Target, an AlpA family transcriptional regulator from Actinomycetota (possibly a single domain of it): MAPQVELDDLLDAEQVAEVLGLSSRGAVSVYRRRYSDFPAPVLERSSGRCQLWARADVVAWGRSRQR

Starting design, a 94-residue minibinder: QITYNLPFDESVDKALELAKNPEERDRFVDAVERAVREGRELLRREPGARATLSIIIVVTPDGDVIFVITLRTSSGVTRTVPVTFRGRGRLLLQ

Predicted complex (target, then binder):
Amino acid sequence: MAPQVELDDLLDAEQVAEVLGLSSRGAVSVYRRRYSDFPAPVLERSSGRCQLWARADVVAWGRSRQR
Amino acid sequence: QITYNLPFDESVDKALELAKNPEERDRFVDAVERAVREGRELLRREPGARATLSIIIVVTPDGDVIFVITLRTSSGVTRTVPVTFRGRGRLLLQ
């Protein structure tokens, strides 16, 4: 990633669901457990709440699934 | 005093490596989340504005490491949230 990142390029779980076309943020948790190659968040609390992903990682993963 | 401006994800990784326990890890995560939340609030009030986030790493002469989380909007607003890990400068340089 660049030293400066656009704020819009940091996604919470709800935004990840929107990018991937999933029904809710809960589906993100299911995908994360189901797919070993699902992108890890850049940032996550110890409890697993408050997760942020890089938009580029999510988009790239979504594209790889459509092949 | 040494200052680093690494790729954002590398700066996050350095902070998580320097944290000794879940409380310190969560303190850093909370600071980033606070900066993101403040940035989103600022952008909501300024249609067409954009914002960037960066992390500047400062190693002080006393050996402390300060992660300066910096939010900057296209309108010129700057916000900073510092997170200090005392005595960790030697670990950062390894």

The site combines the target's N-terminal stretch, roughly P3 to Q15, with loop residues V42 to S46, C50, L52 and A54. Much of it is hydrophobic, with charged side chains such as E6, D12 and R45 nearby. The starting binder lays its second strand alongside target Q4 to L7, pairing backbone to backbone. Its first helix meets the target's N-terminus, and its second runs from target L43 and R45 across to L7 and D12.

All structures and binding outcomes here are predictions from modelled complexes, not measurements. Each candidate is built on the template, the best design so far. Changes always refer to binder residues.

## Candidate 1: G39A/L53Y

Swapped into the template, the G39A/L53Y changes severely impair predicted binding. Binder G39, in the second helix, only grazes target L7, while L53, in the second strand, makes backbone hydrogen bonding with target V5. The variant yields no reliable model of the complex. Both replacements add bulk, so crowding is a plausible cause, though neither can be blamed alone. The starting design remains the template.

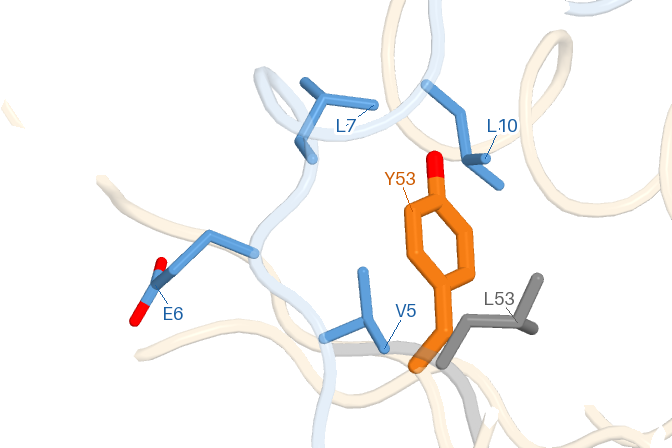
L53Y near target V5, E6, L7 and L10, with the old side chain gray, the new one orange and target residues blue. In every panel, a dashed line is a polar contact in that particular model; the text follows the consensus of the predictions, so the two can differ.

## Candidate 2: D9Y/T78V

Set against the template, the D9Y/T78V variant shows superior predicted binding. In the binder's first helix, D9 touches target M1 and hydrogen-bonds to its backbone. Y9 instead lies against target V5, L10, V42 and A54, a nonpolar patch that should suit an aromatic ring better than a carboxylate. Nearby, binder F8 shifts its backbone hydrogen bond from target A2 to P3, and binder N5 and P7 meet target P3 and M1, respectively.

Position 78, in the fourth strand, has no lasting target contact in either form. Tyrosine is therefore the likelier contributor, although it is not tested alone. Both changes enter the template.

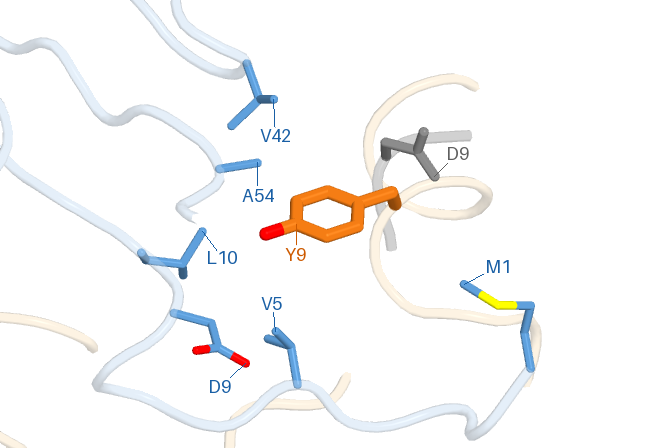
D9Y with target M1, V5, L10, V42 and A54.

## Candidate 3: F8Y/Y9N

The F8Y/Y9N variant's predicted affinity sinks below the template's. Binder N9 keeps none of the tyrosine's contacts, as might be expected of a small polar side chain. Binder Y8 touches target Q4 and V5, but lacks the phenylalanine's contact with L10 and its backbone bond to P3. Binder L16 also leaves target L43. Poorer coverage of the hydrophobic patch probably explains the drop, and neither change is kept.

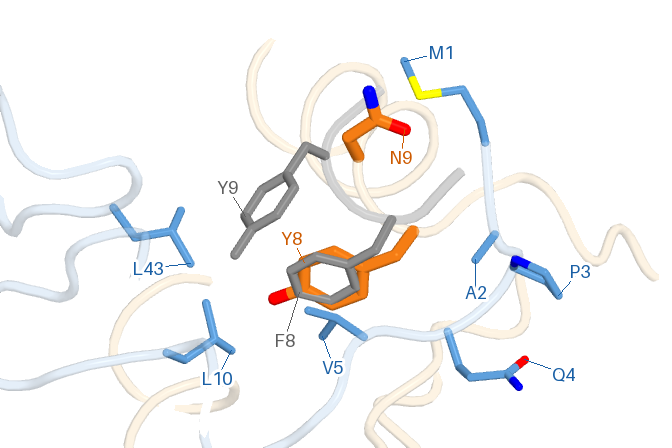
F8Y/Y9N with target P3, Q4, V5, L10 and L43.

## Candidate 4: F8Y/V36T

Judged against the template, the F8Y/V36T variant's modelled hold on the target is looser. Here binder Y8 retains target V5 and L10 and adds Q4, while its backbone bond moves from P3 to A2. T36, in the second helix, touches target L7 as valine does. Binder N5 and L16 lose their contacts with target P3 and L43.

Each change puts a hydroxyl beside nonpolar surface, which may be costly. F8Y now appears in two weaker candidates, but never alone. The template stands.

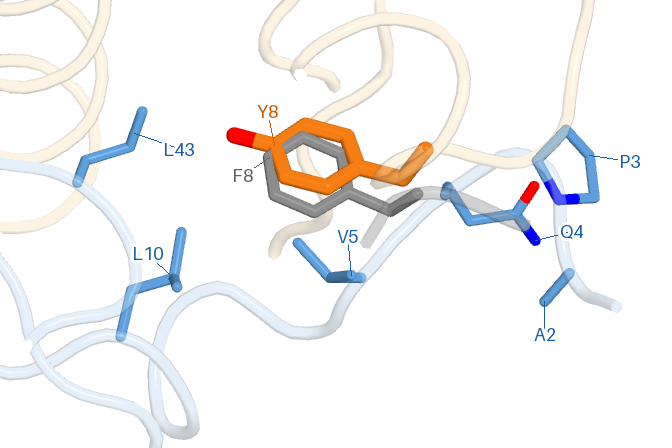
F8Y with target A2, P3, Q4, V5 and L10.

## Candidate 5: F8M/R25N

Introduced into the template, F8M/R25N leaves predicted binding essentially unaltered. Binder M8 keeps the backbone bond to target P3 and the contact with V5, though not L10. In the second helix, R25 rests against target S46, whereas N25 hydrogen-bonds to the backbone of target E44. Position 8 apparently need not be aromatic, unless the new bond masks a loss. Neither change is adopted.

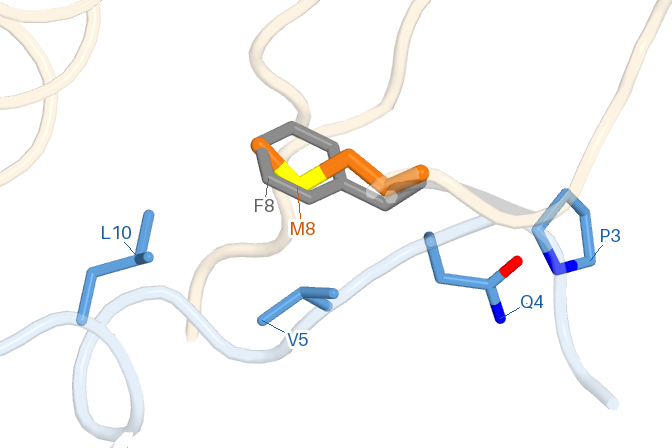
F8M with target P3, Q4, V5 and L10.

## Candidate 6: E24D

Compared with the template, E24D is indistinguishable in predicted binding. Neither acid at this second-helix position engages the target, and the charge is preserved. The contact between binder L16 and target L43 disappears here too, suggesting that it is marginal and a poor explanation for the earlier declines. E24 stays.

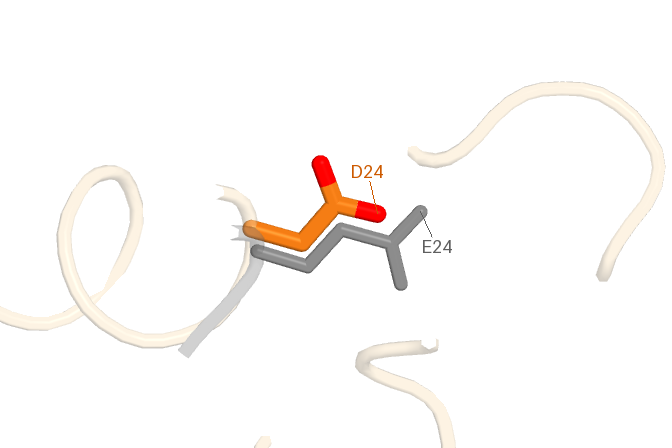
E24D, with no target residue close enough to be drawn.

## Candidate 7: D30A/L53A

The D30A/L53A variant's computed affinity falls below the template's. D30, in the binder's second helix, forms a salt bridge with target R45, which A30 hardly reaches. Binder D26 loses its bridge to R45 as well, although E33 gains one. Binder A53 keeps the backbone pairing with target V5 but gives up the leucine's contact with L7, which binder L71 now touches.

Weaker charge pairing, reduced hydrophobic contact or both could be responsible. The template is retained.

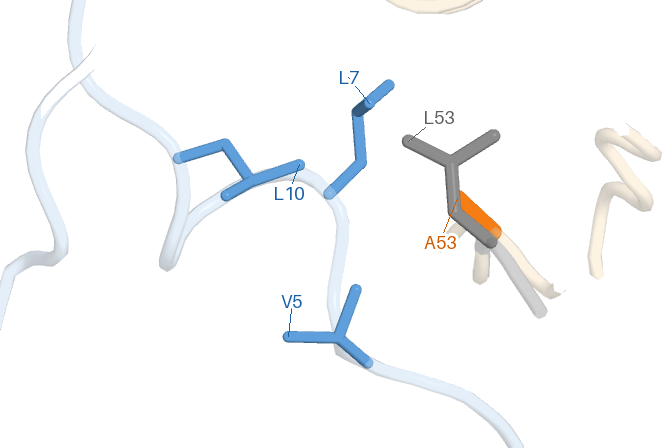
L53A with target V5, L7 and L10.

## Candidate 8: R40D

Next to the template, the R40D variant's predicted hold is neither firmer nor looser. R40, in the binder's second helix, forms a salt bridge with target D12 and hydrogen-bonds to Q15 and the L10 backbone. D40 loses all of this and merely brushes target L7. The contacts do not explain so mild a result; perhaps these polar bonds are worth little more than bonds to water. R40 stays.

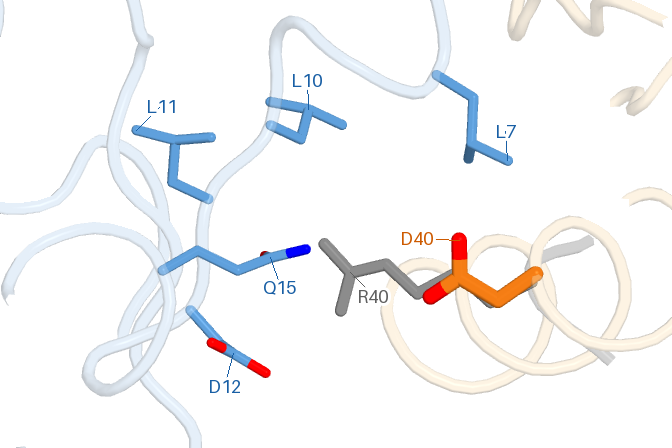
R40D with target L7, L10, D12 and Q15.

## Candidate 9: V65A/L91E

Placed in the template, V65A/L91E makes no appreciable difference to predicted binding. Position 65 is in the binder's third strand and position 91 in its third helix. Neither has a stable target contact before or after, which fits the outcome. The pair is not carried forward.

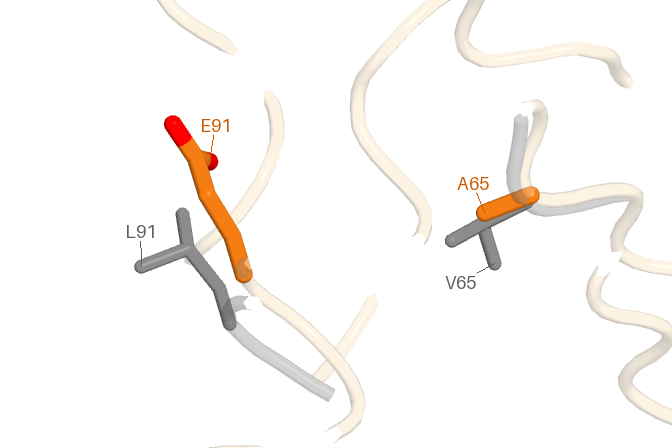
V65A/L91E, with no target residue within drawing range.

## Candidate 10: R50P/V81Y

Set beside the template, the R50P/V81Y variant shows equivalent predicted binding. Binder R50, in the loop before the second strand, forms a salt bridge with target E6; proline simply sits against that glutamate. Position 81, in the fourth strand, makes no persistent contact either way. The bridge seems dispensable, and the template is unchanged.

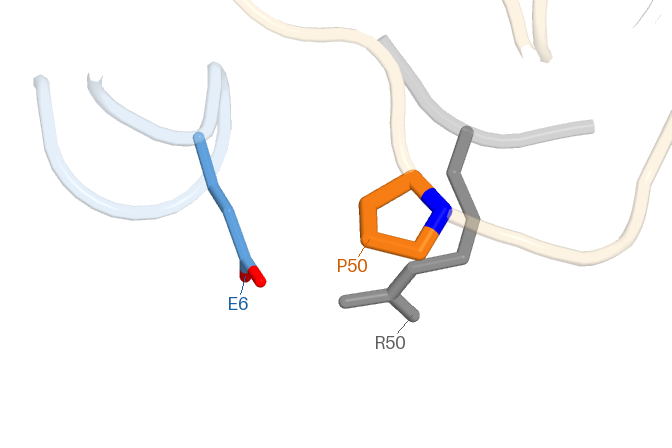
R50P with target E6.

## Candidate 11: V36I

The V36I variant's predicted affinity stays level with the template's. Binder V36 touches target L7, and the longer isoleucine also reaches target L10 and L52. Meanwhile, binder L53 loses its contact with target L7. The extra carbon may just redistribute the packing, so a wider reach need not bring a gain. V36 is kept.

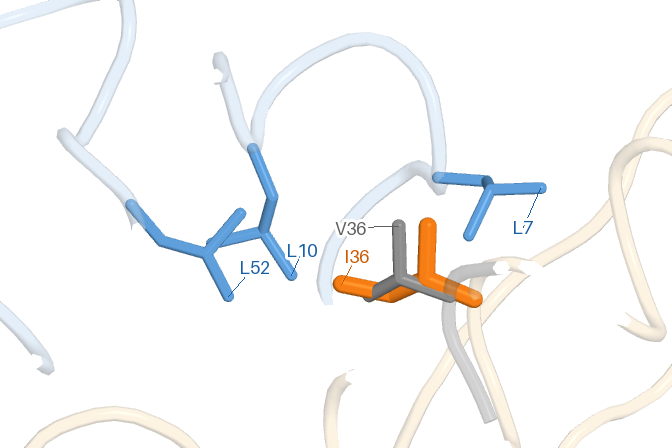
V36I with target L7, L10 and L52.

## Candidate 12: P7L

Judged against the template, the P7L variant's modelled grip is much the same. In the loop before the binder's first helix, proline touches target M1, while leucine touches target P3. One nonpolar contact with the target's tip appears as useful as the other. Binder P7 remains.

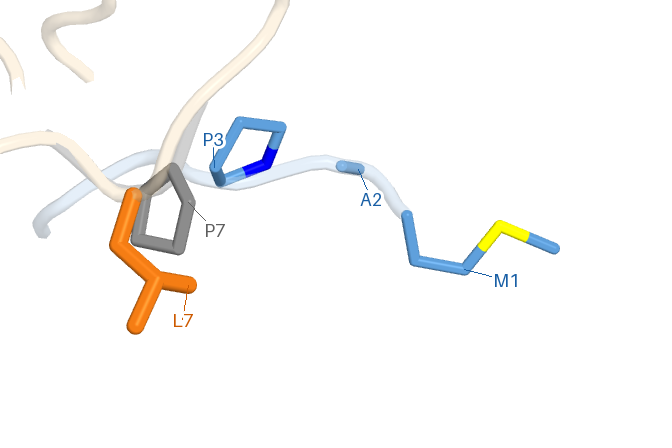
P7L with target M1, A2 and P3.

## Candidate 13: T3I

Swapped into the template, T3I does not noticeably alter predicted binding. This position in the binder's first strand has no regular partner on the target, so the added hydrophobicity presumably has nothing there to act on. The change is dropped.

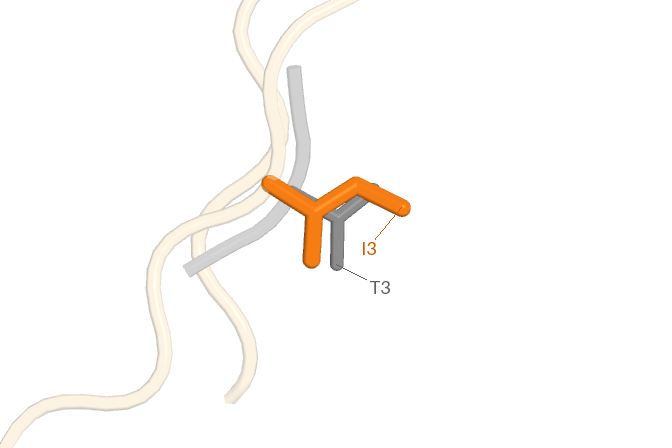
T3I, with no target residue near enough to appear.

## Candidate 14: N5E/L16R

Compared with the template, N5E/L16R shows similar predicted binding. Binder E5, in the loop after the first strand, touches target P3 just as asparagine does. In the first helix, R16 trades the leucine's contact with target L43 for a hydrogen bond to the V42 backbone. Both positions seem able to accommodate a charge, but neither change is adopted.

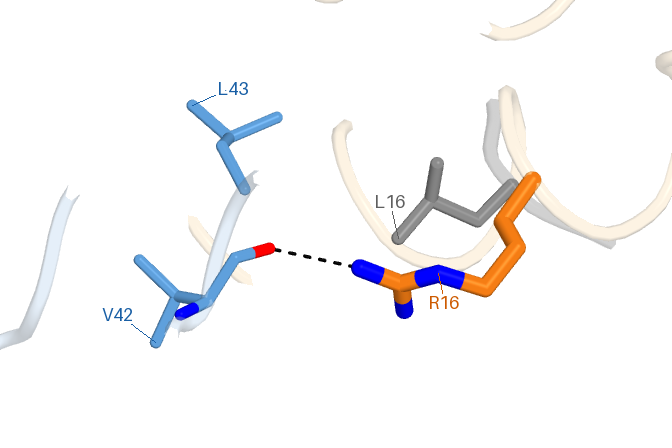
L16R with target V42 and L43.

## Candidate 15: N5D/L16A

The N5D/L16A variant's computed affinity remains on a par with the template's. Binder D5 scarcely touches target P3, A16 no longer reaches the target, and binder V29 also slips off target L43. With no replacement bond this time, the result strengthens the inference that positions 5 and 16 contribute little. The template stands.

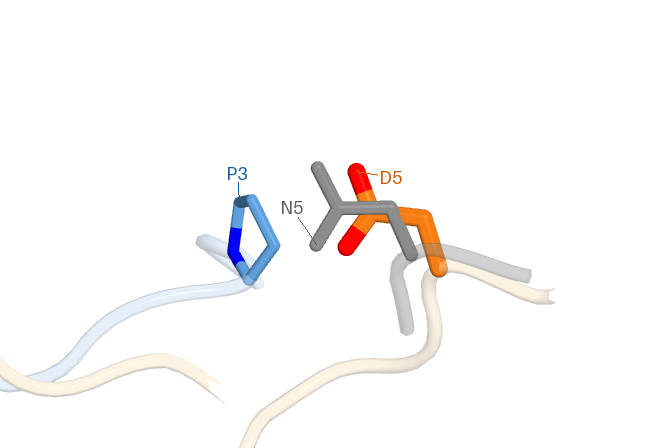
N5D with target P3.

## Candidate 16: F28L/L53R

Against the template, the F28L/L53R variant's predicted hold is far looser. F28, in the binder's second helix, lies against target L43, while binder L53 pairs with target V5 and touches L7. No dependable bound arrangement emerges after the changes. Arginine may bury a charge in hydrophobic surroundings, and the smaller L28 may leave a gap. The two effects cannot be separated, and neither change is kept.

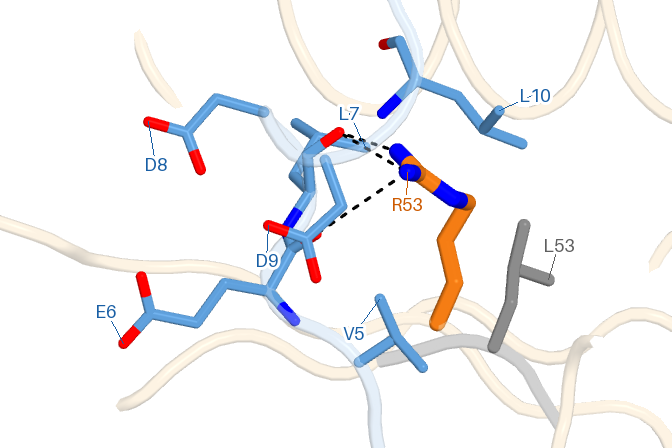
L53R with target V5, E6, L7 and L10.

## Candidate 17: E33L

Swapped into the template, E33L boosts predicted binding. In the binder's second helix, E33 touches target C50, whereas L33 settles against target L52. Replacing a carboxylate with a nonpolar side chain plausibly suits this leucine surface and avoids stripping water from a charge.

Binder T52 also gains a hydrogen bond to target Q4. Binder N5 and F8 lose their links to target P3, and L16 leaves target L43, without cancelling the gain. The benefit belongs to this single change, which enters the template.

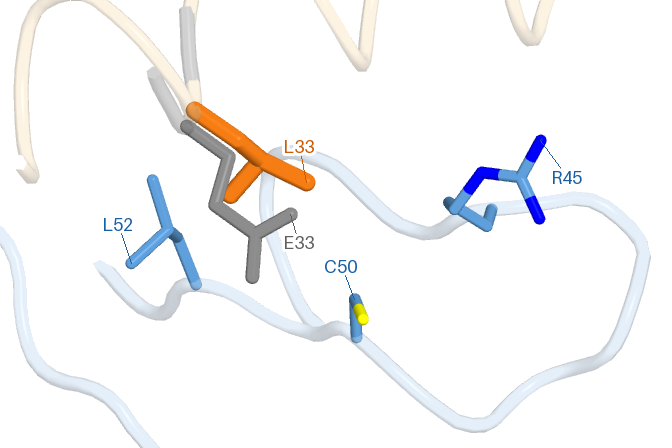
E33L with target R45, C50 and L52.

## The resulting design

The best design overall is candidate 17, which carries D9Y/E33L/T78V. Its modelled interface is confident, and its predicted binding is far better than the starting design's.

Final sequence: QITYNLPFYESVDKALELAKNPEERDRFVDAVLRAVREGRELLRREPGARATLSIIIVVTPDGDVIFVITLRTSSGVVRTVPVTFRGRGRLLLQ

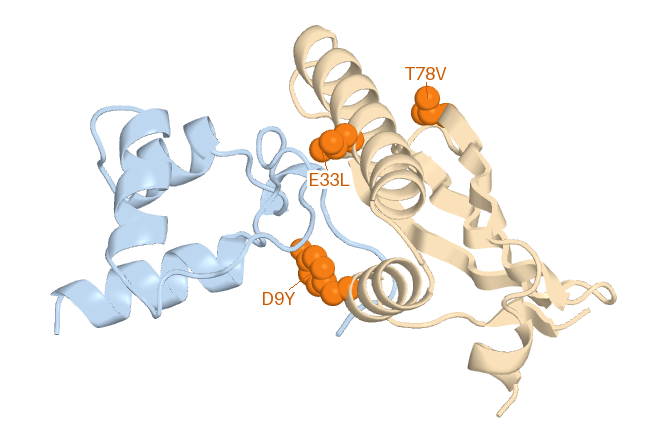
The whole final complex, with the target pale blue, the binder pale orange and side chains that differ from the start as orange spheres.

## What this target wants

The predictions favor hydrophobic coverage built around a paired strand. Binder A51 and L53 bond to the backbone of target L7 and V5. Leucine looks the safest choice at 53: tyrosine, alanine and arginine all occur in weaker candidates, though always with a second change.

Both predicted gains involve replacing an acid near nonpolar surface. Position 9 favors a large aromatic against target V5, L10, V42 and A54, and position 33 favors leucine against target L52. Nonpolar residues also suit position 8 (phenylalanine or methionine) and position 36 (valine or isoleucine). Binder F28 and V32 cover target L43, and D26 and D30 supply acids for target R45. These four are sensible to keep, although none is tested alone.

The models are largely indifferent to the salt bridges from binder R40 and R50, and to the changes tried at positions 5, 7 and 16 or away from the interface. They argue for caution over hydroxyls at 8 and 36, a small polar residue at 9, and added bulk or charge at 53.